# Side-chain swaps in a nanobody designed against the bacterial protein TraP

Target, the putative transcriptional regulator TraP: MKEAVGRRLTLEASRLGLTGTETAAGIGCSRRTWCYYEAGKSCPDAVALARLDKLGFDVLYVITGRRSEAL

Starting nanobody (VHH): QVQLVESGGGLVQPGGSLRLSCAASGFTFSTYSMTWVRQAPGKGPEWIAVIVGNGYTIRTDSTKGRFTISRDNAKNTLYLQMTSLKPEDTALYYCAKSGGRGEKPGYDYRGPGTQVTVSS

This is the structural model for those sequences.
């Protein structure tokens, strides 16, 4: 589960054209914390997911593997 | 095909302001994240700010909020508004286009850059 979330975080950063350093800066975490999220060693909490949403991450996809549809 | 051409650099006194422009062509500008990067003599490149295709911006902490990235998708142009310039801001400033490949590599094209020199 955590590994799948981490992989989808990496895929979303790639889709958006963001480096890990830029993403970490964008959500207010350290680069090390971001690496942990991508590796599946820890998961973003609800606040971090909200910040990722502001960057343009598809948070439904990150959590579930299912893409958001236009609402 | 992809071209990025920076302009607006020059010599400016400490405390001054400059607006850098990056004219883009050869790709669908509005869909890509765009980044300003600077490189001072003898140092490695330092990212300054990124603007995502959706318009969201992220800035490096080292400039302490003095630099603002923006884009005009109708003109295919990226901007960096710099204020309160300091001698340590002296560098070659260039824009970079994301490749959409995640962390490695982060950018697939960069421009030749425009020189900014902050000196009394």
């Amino acid at each position: 589960m955590k590994e799948a979330v981490g992989r989808r975080l990496t895929l979303e950063a790639s889709r958006l054209g963001l480096t890990g350093t830029e993403t970490a800066a964008g959500i207010g975490c350290s680069r090390r914390t971001w690496c942990y999220y991508e590796a599946g060693k820890s998961c973003p909490d609800a606040v971090a997911l909200a910040r990722l949403d502001k960057l343009g991450f598809d948070v439904l996809y990150v959590i579930t593997g299912r893409r958001s549809e236009a609402l | 095909q992809v071209q990025l051409v920076e302009s607006g650099g020059g010599l400016v006194q400490p405390g001054g302001s400059l607006r850098l422009s990056c004219a883009a062509s050869g790709f669908t500008f509005s869909t890509y994240s765009m980044t300003w990067v600077r490189q001072a003599p003898g140092k490695g490149p330092e990212w300054i700010a990124v603007i995502v295709g959706n318009g969201y911006t992220i800035r490096t902490d080292s400039t302490k909020g003095r630099f603002t990235i923006s884009r005009d998708n109708a003109k295919n142009t990226l901007y960096l508004q710099m204020t309160s310039l300091k001698p340590e801001d002296t560098a070659l400033y260039y824009c970079a286009k994301s490749g959409g490949r995640g962390e490695k590599p982060g950018y697939d094209y960069r421009g030749p850059g425009t020189q900014v020199t902050v000196s009394s």

The site comprised a TraP loop around G17 and L18, flanked by helical residues L16, T21, E22, A25 and G26, with K54 and L55 supplied by a further helix. In the starting design, the nanobody's CDR2 covered a largely nonpolar patch around target L18 and L55, CDR1 and CDR3 met target G17, and framework residue W47 lay against the helix bearing the acidic E22.

Residues are numbered sequentially along each chain, not by an antibody scheme. All structures and binding effects described here were computed, and none was measured in an experiment.

1. The CDR2 swap G53->R was expected to leave affinity about unchanged. The glycine had made no stable contact, whereas arginine hydrogen-bonded to the backbone of target R15 and rested against L16, which binder V52 now also reached. The cost of ordering a long, flexible side chain may have offset these additions. The starting design remained the current lead.

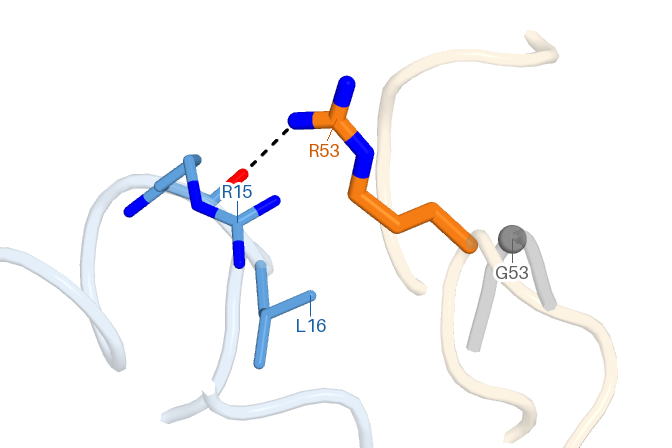
G53->R beside target R15 and L16, with the old side chain in gray, the new one in orange and target residues in blue. Here and below, any dashes link polar atoms that lie close in one sampled model; some don't hold up in repeat predictions, and the text doesn't count them.

2. Together, T35->R in CDR1 and R101->Y in CDR3 were expected to enhance affinity greatly. Binder T35 had only grazed target E22, but arginine formed a salt bridge with it and a hydrogen bond to the G17 backbone. At position 101, a backbone hydrogen bond to target S14 gave way to tyrosine packing against R15. Binder W47 also gained a hydrogen bond to E22, and binder E103 a backbone one to S14. Pairing a long cation with the target's carboxylate plausibly helped, although this variant did not separate the swaps. Both were carried forward in the current lead.

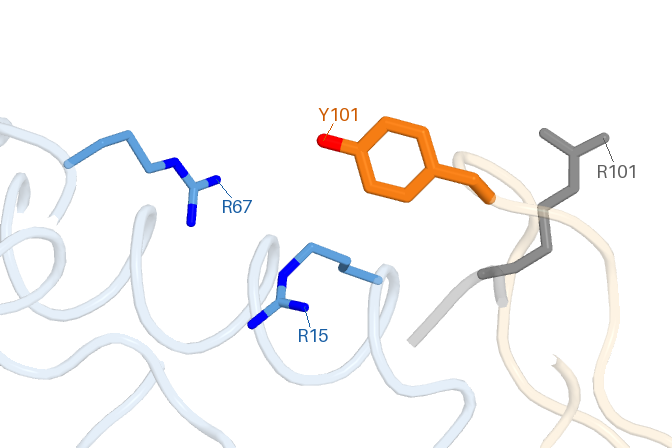
R101->Y near target R15 and R67, with the old binder superimposed on the new pose.

3. Combining S33->N with the reversion R35->T, both in CDR1, was expected to reduce affinity sharply. The variant could not be placed reliably on TraP, so its contacts were unknown. In the current lead, S33 hydrogen-bonded to the backbone of target L16 and sat against G17. Asparagine may have crowded that close approach, and threonine could not supply the salt bridge to E22, but their shares of the loss were unresolved.

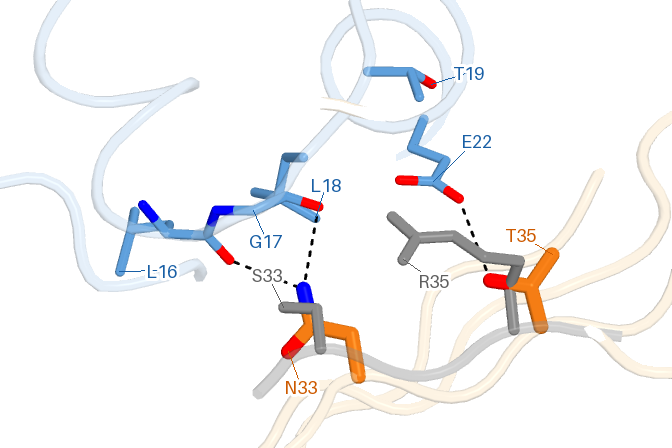
S33->N and R35->T with target L16, G17, L18, T19 and E22.

4. A large reduction in affinity was predicted for I58->D in CDR2. Isoleucine had lain against target A25, G26 and L55, and the variant yielded no dependable binding geometry. A carboxylate is costly to remove from water, and this nonpolar patch probably offered nothing in return.

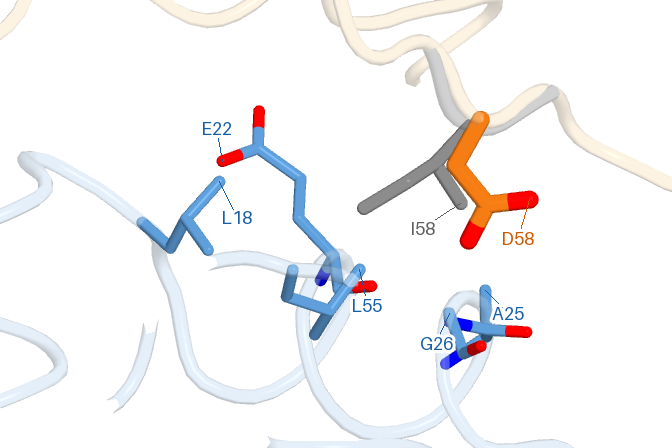
I58->D overlaid on the earlier design's pose, among target L18, A25, G26 and L55.

5. The variant carrying R35->K and the CDR2 swap V52->I was expected to match the current lead in affinity. Lysine kept both the salt bridge to target E22 and the hydrogen bond to the G17 backbone, suggesting that either long cation could serve. Isoleucine retained valine's contact with target L18 and added L55, while binder S33 and V50 lost their packing against G17 and L18, respectively. Neither swap was kept.

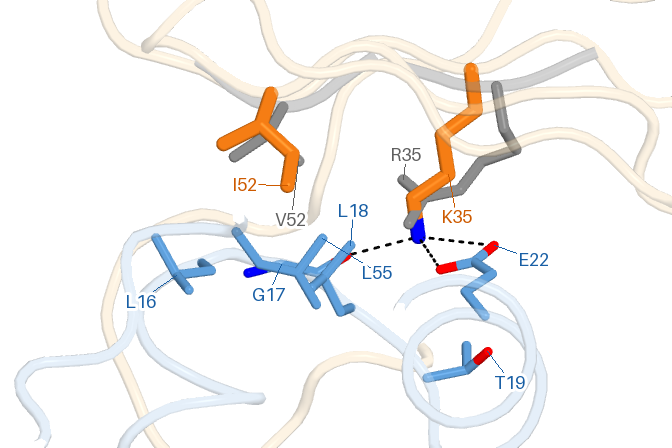
R35->K and V52->I facing target G17, L18, E22 and L55.

6. V52->A with Y101->A was expected to reduce affinity substantially. Binder V52 had rested on target L18, and Y101 on target R15, whereas the alanines made only glancing contact with L55 and R15, respectively. Lost packing was the likely cause, though either truncation could have dominated.

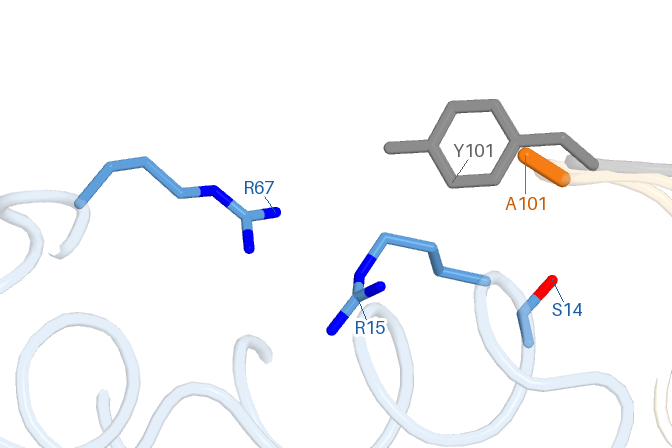
Y101->A next to target S14, R15 and R67.

7. For R35->L paired with N54->I in CDR2, predicted affinity fell steeply. No trustworthy pose emerged. Binder R35 had engaged target E22 and the G17 backbone, and N54 had hydrogen-bonded to the backbone of target L55. Aliphatic side chains can form none of these polar interactions, which may explain the joint result.

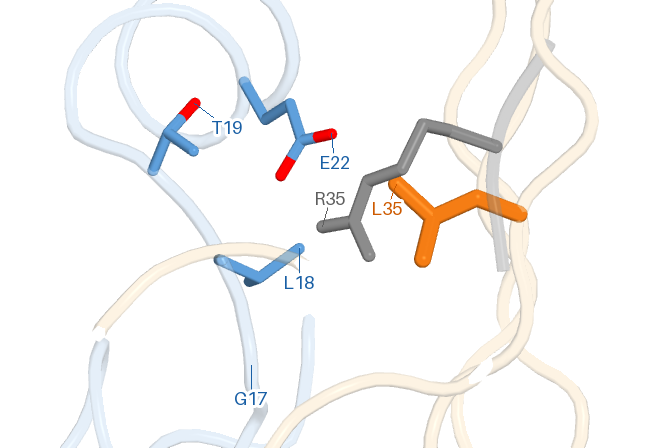
R35->L with target G17, L18, T19 and E22.

8. The swaps V50->I in CDR2 and Y101->F were together expected to reduce affinity greatly. Binder V50 had touched target L18 and E22, but isoleucine touched only E22. Phenylalanine lay against target R15 as tyrosine had. Elsewhere, binder S33 lost its packing on G17 and W47 its hydrogen bond to E22. One added methyl group or one missing hydroxyl may thus have shifted the wider interface, but the variant did not show which.

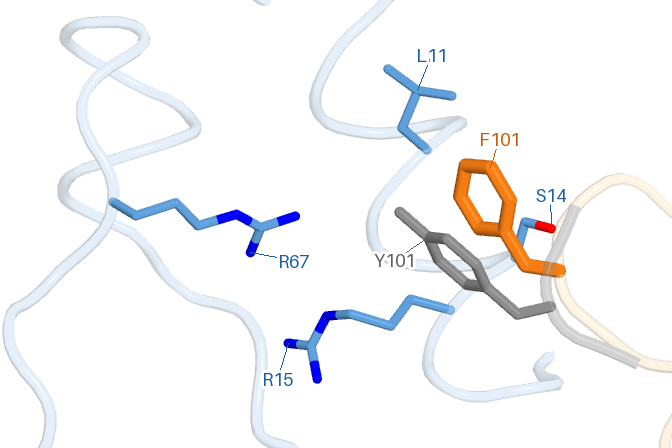
Y101->F among target L11, S14, R15 and R67.

9. In CDR3, S98->M was expected to reduce affinity. Serine had sat against target G17, and methionine extended that contact to L18. However, binder S33 no longer packed against G17, and binder G102 and E103 lost their backbone hydrogen bonds to target S14. The longer side chain appeared to gain its contact by displacing its neighbors.

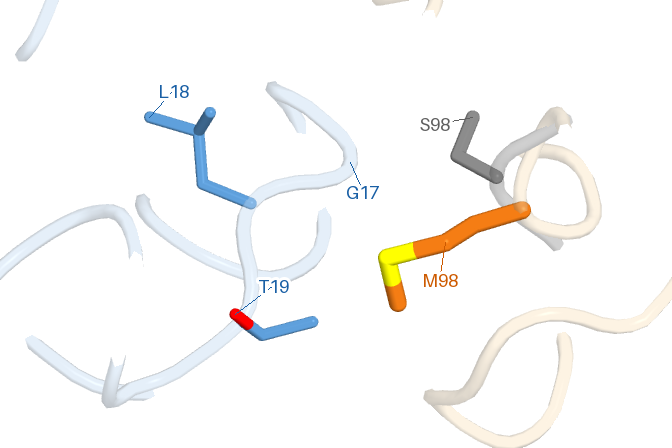
S98->M against target G17, L18 and T19.

10. A variant with R35->T and V52->Y was predicted to have much lower affinity. Its position on the target was too uncertain to assign contacts. Threonine removed the charge that had paired with target E22, and tyrosine may have been too bulky for the space valine occupied against target L18. The loss could not be traced to either swap alone.

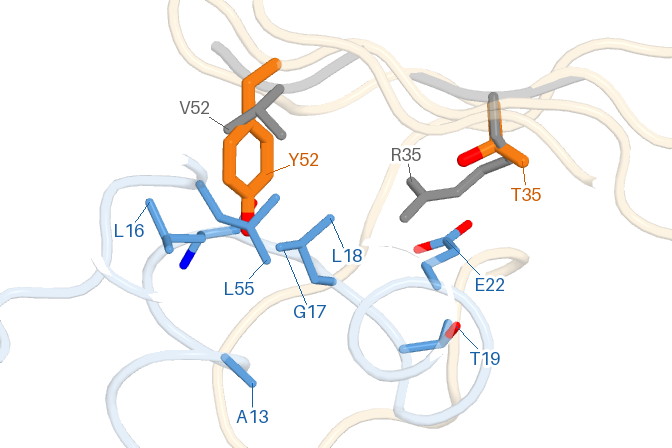
V52->Y and R35->T overlaid on the earlier design's pose, near target L16, G17, L18, E22 and L55.

11. S33->N together with S98->R was expected to reduce affinity severely. Both binder serines had lain against target G17, and no reliable complex was obtained after their replacement. Because glycine has no side chain, a binder can approach its backbone closely, and larger residues at one or both positions probably obstructed that approach.

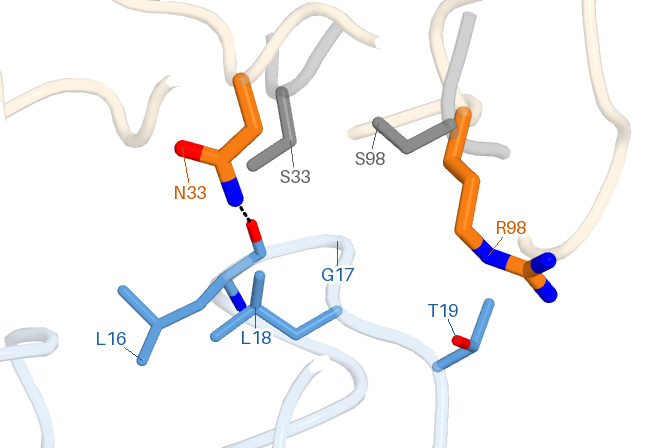
S33->N and S98->R around target L16, G17, L18 and T19.

12. With I58->Q, the expected reduction in affinity was large. The variant lacked a credible pose, so any replacement for isoleucine's contacts with target A25, G26 and L55 could not be assessed. Glutamine is polar but neutral, which suggested that aspartate's charge had not been the whole problem in variant 4 and that the patch preferred a hydrocarbon side chain.

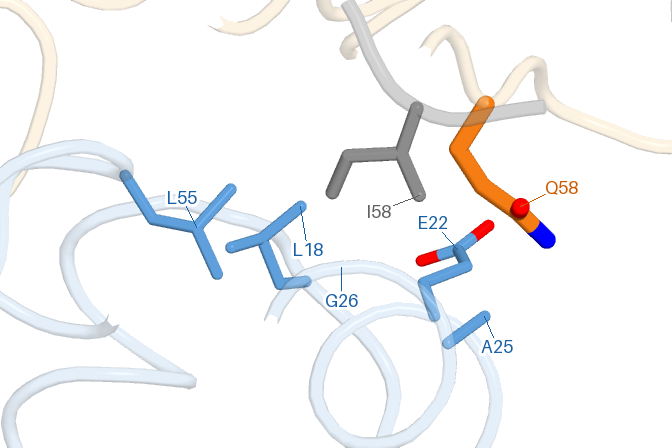
I58->Q with target L18, E22, A25, G26 and L55.

13. The CDR2 swap Y56->A left predicted affinity essentially the same. Tyrosine had contacted target K54 and L55, while alanine reached only L55. Binder S33 also lost its packing against G17, and G102 its backbone hydrogen bond to target S14. The aromatic ring therefore seemed to bring little net benefit. The current lead was retained.

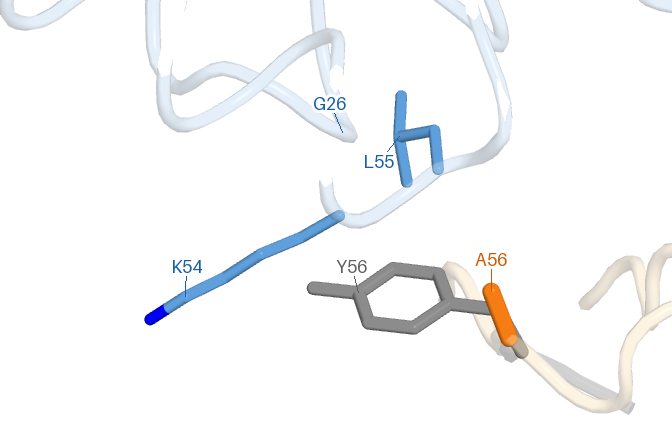
Y56->A beside target G26, K54 and L55.

14. At the same position, Y56->V was expected to enhance affinity. Like alanine, valine gave up target K54 and kept L55, but here binder V52 gained a contact with target L16, and I58 one with L18. A compact, branched side chain may have let CDR2 settle more closely than tyrosine did while offering more nonpolar surface than alanine. This variant became the current lead, carrying T35->R, Y56->V and R101->Y.

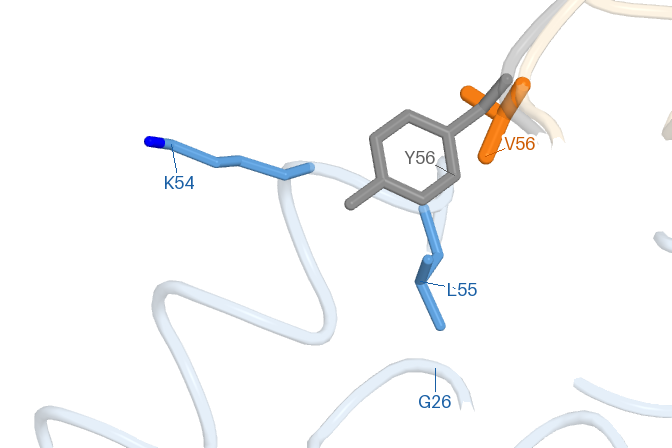
Y56->V beside target G26, K54 and L55.

15. On its own, the reversion R35->T was expected to reduce affinity. Threonine hydrogen-bonded to target E22, but the salt bridge and the bond to the G17 backbone disappeared, as did the hydrogen bond from binder W47 to E22. A new contact between binder Y101 and target S14 did not compensate. This variant isolated a contribution from R35, most likely owed to its charge and reach.

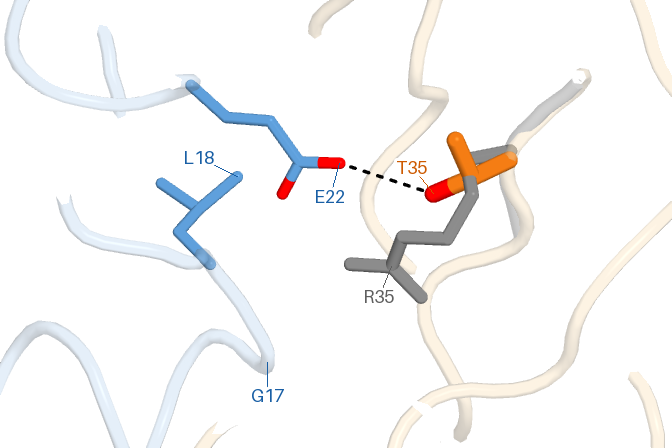
R35->T facing target G17, L18 and E22.

16. No appreciable change in affinity was expected from V52->L. Leucine touched target L16 and L18 just as valine had, although binder V50 and I58 both lost contact with L18. Taken with variant 5, this suggested that position 52 tolerated several branched aliphatic residues. The current lead kept valine.

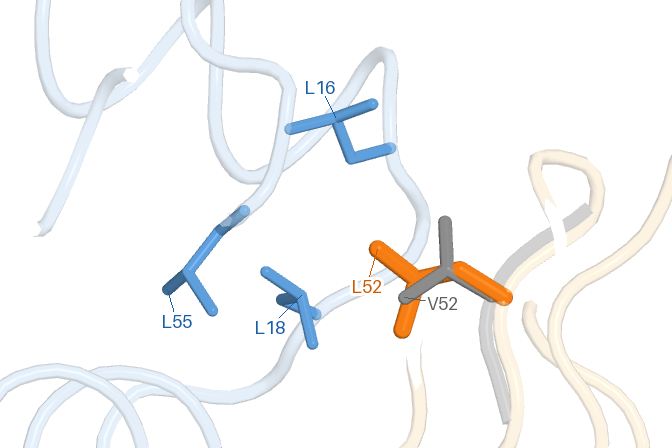
V52->L among target L16, L18 and L55.

17. The reversion V56->Y, combined with K104->I in CDR3, was expected to reduce affinity greatly. Tyrosine regained target K54 alongside L55, while binder V52 lost target L16 and I58 lost L18, undoing the gains of variant 14. The drop exceeded that earlier improvement, so K104->I may have contributed. Neither residue at 104 made a lasting contact with TraP, leaving any such effect unexplained.

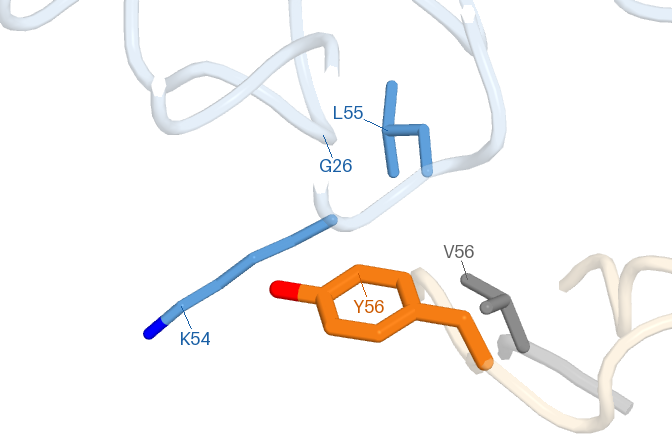
V56->Y near target G26, K54 and L55.

18. Predicted affinity was far lower with S98->H. Histidine lay against target T19 instead of G17. Binder W47 lost its hydrogen bond to target E22, and binder V50 and V52 lost contact with L18 and L16, respectively. As with methionine, extra bulk at position 98 seemed to disturb contacts well beyond the swapped residue.

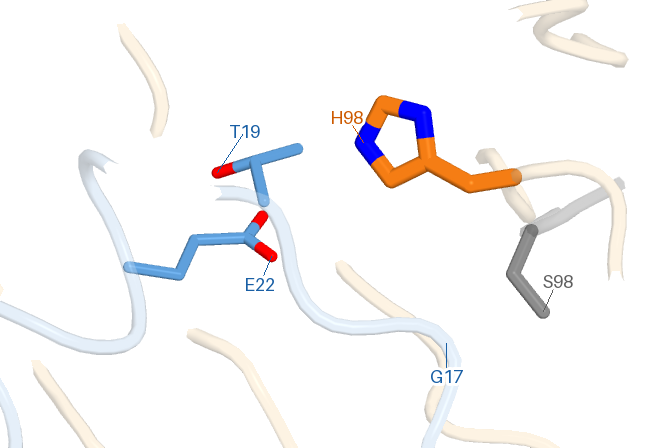
S98->H with target G17, T19 and E22.

19. I58->Y was expected to reduce affinity by a wide margin. Isoleucine had fitted among target L18, A25, G26 and L55, whereas the variant had no well-defined placement. The large, flat ring and its hydroxyl probably suited this patch poorly. Alongside the aspartate and glutamine results, this pointed to a preference for a medium-sized aliphatic residue.

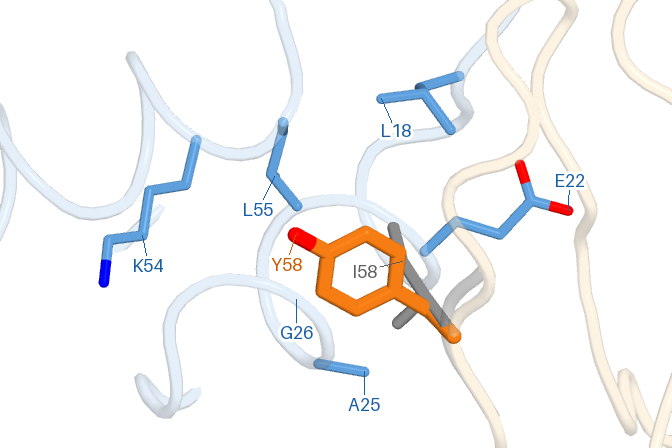
I58->Y overlaid on the earlier design's pose, near target L18, A25, G26, K54 and L55.

The best design overall was variant 14, with T35->R, Y56->V and R101->Y. Its interface was modelled with confidence, and the three swaps together were expected to enhance affinity greatly over the starting nanobody.

Final sequence: QVQLVESGGGLVQPGGSLRLSCAASGFTFSTYSMRWVRQAPGKGPEWIAVIVGNGVTIRTDSTKGRFTISRDNAKNTLYLQMTSLKPEDTALYYCAKSGGYGEKPGYDYRGPGTQVTVSS

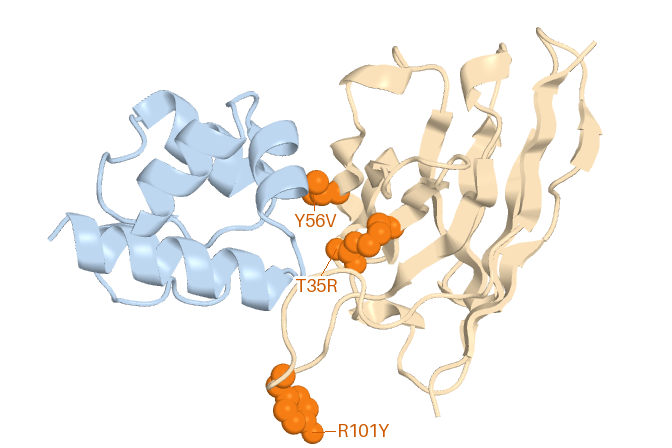
The whole final complex, with TraP in pale blue, the nanobody in pale orange and the side chains that differ from the start as orange spheres.

Against this target, the predictions favored a long cation at binder position 35, bridging target E22 and the G17 backbone, with W47 also bonding to E22. Arginine filled this role, and lysine appeared comparable in a paired swap. Beside target G17, they favored small residues: serine at binder position 98 and, less certainly, at 33, which was changed only in pairs.

Over the nonpolar patch around target L18 and L55, the predictions favored branched aliphatic residues in CDR2: isoleucine at 58, valine at 56, and valine or a close relative at 52. Binder V50, N54 and Y101 also carried contacts and seemed worth keeping, although none was tested alone. The changes to avoid were removing the charge at 35, adding bulk at 98, and placing a charged, polar or aromatic residue at 58. A new contact was not enough to enhance predicted affinity, particularly when it came at the expense of neighboring ones.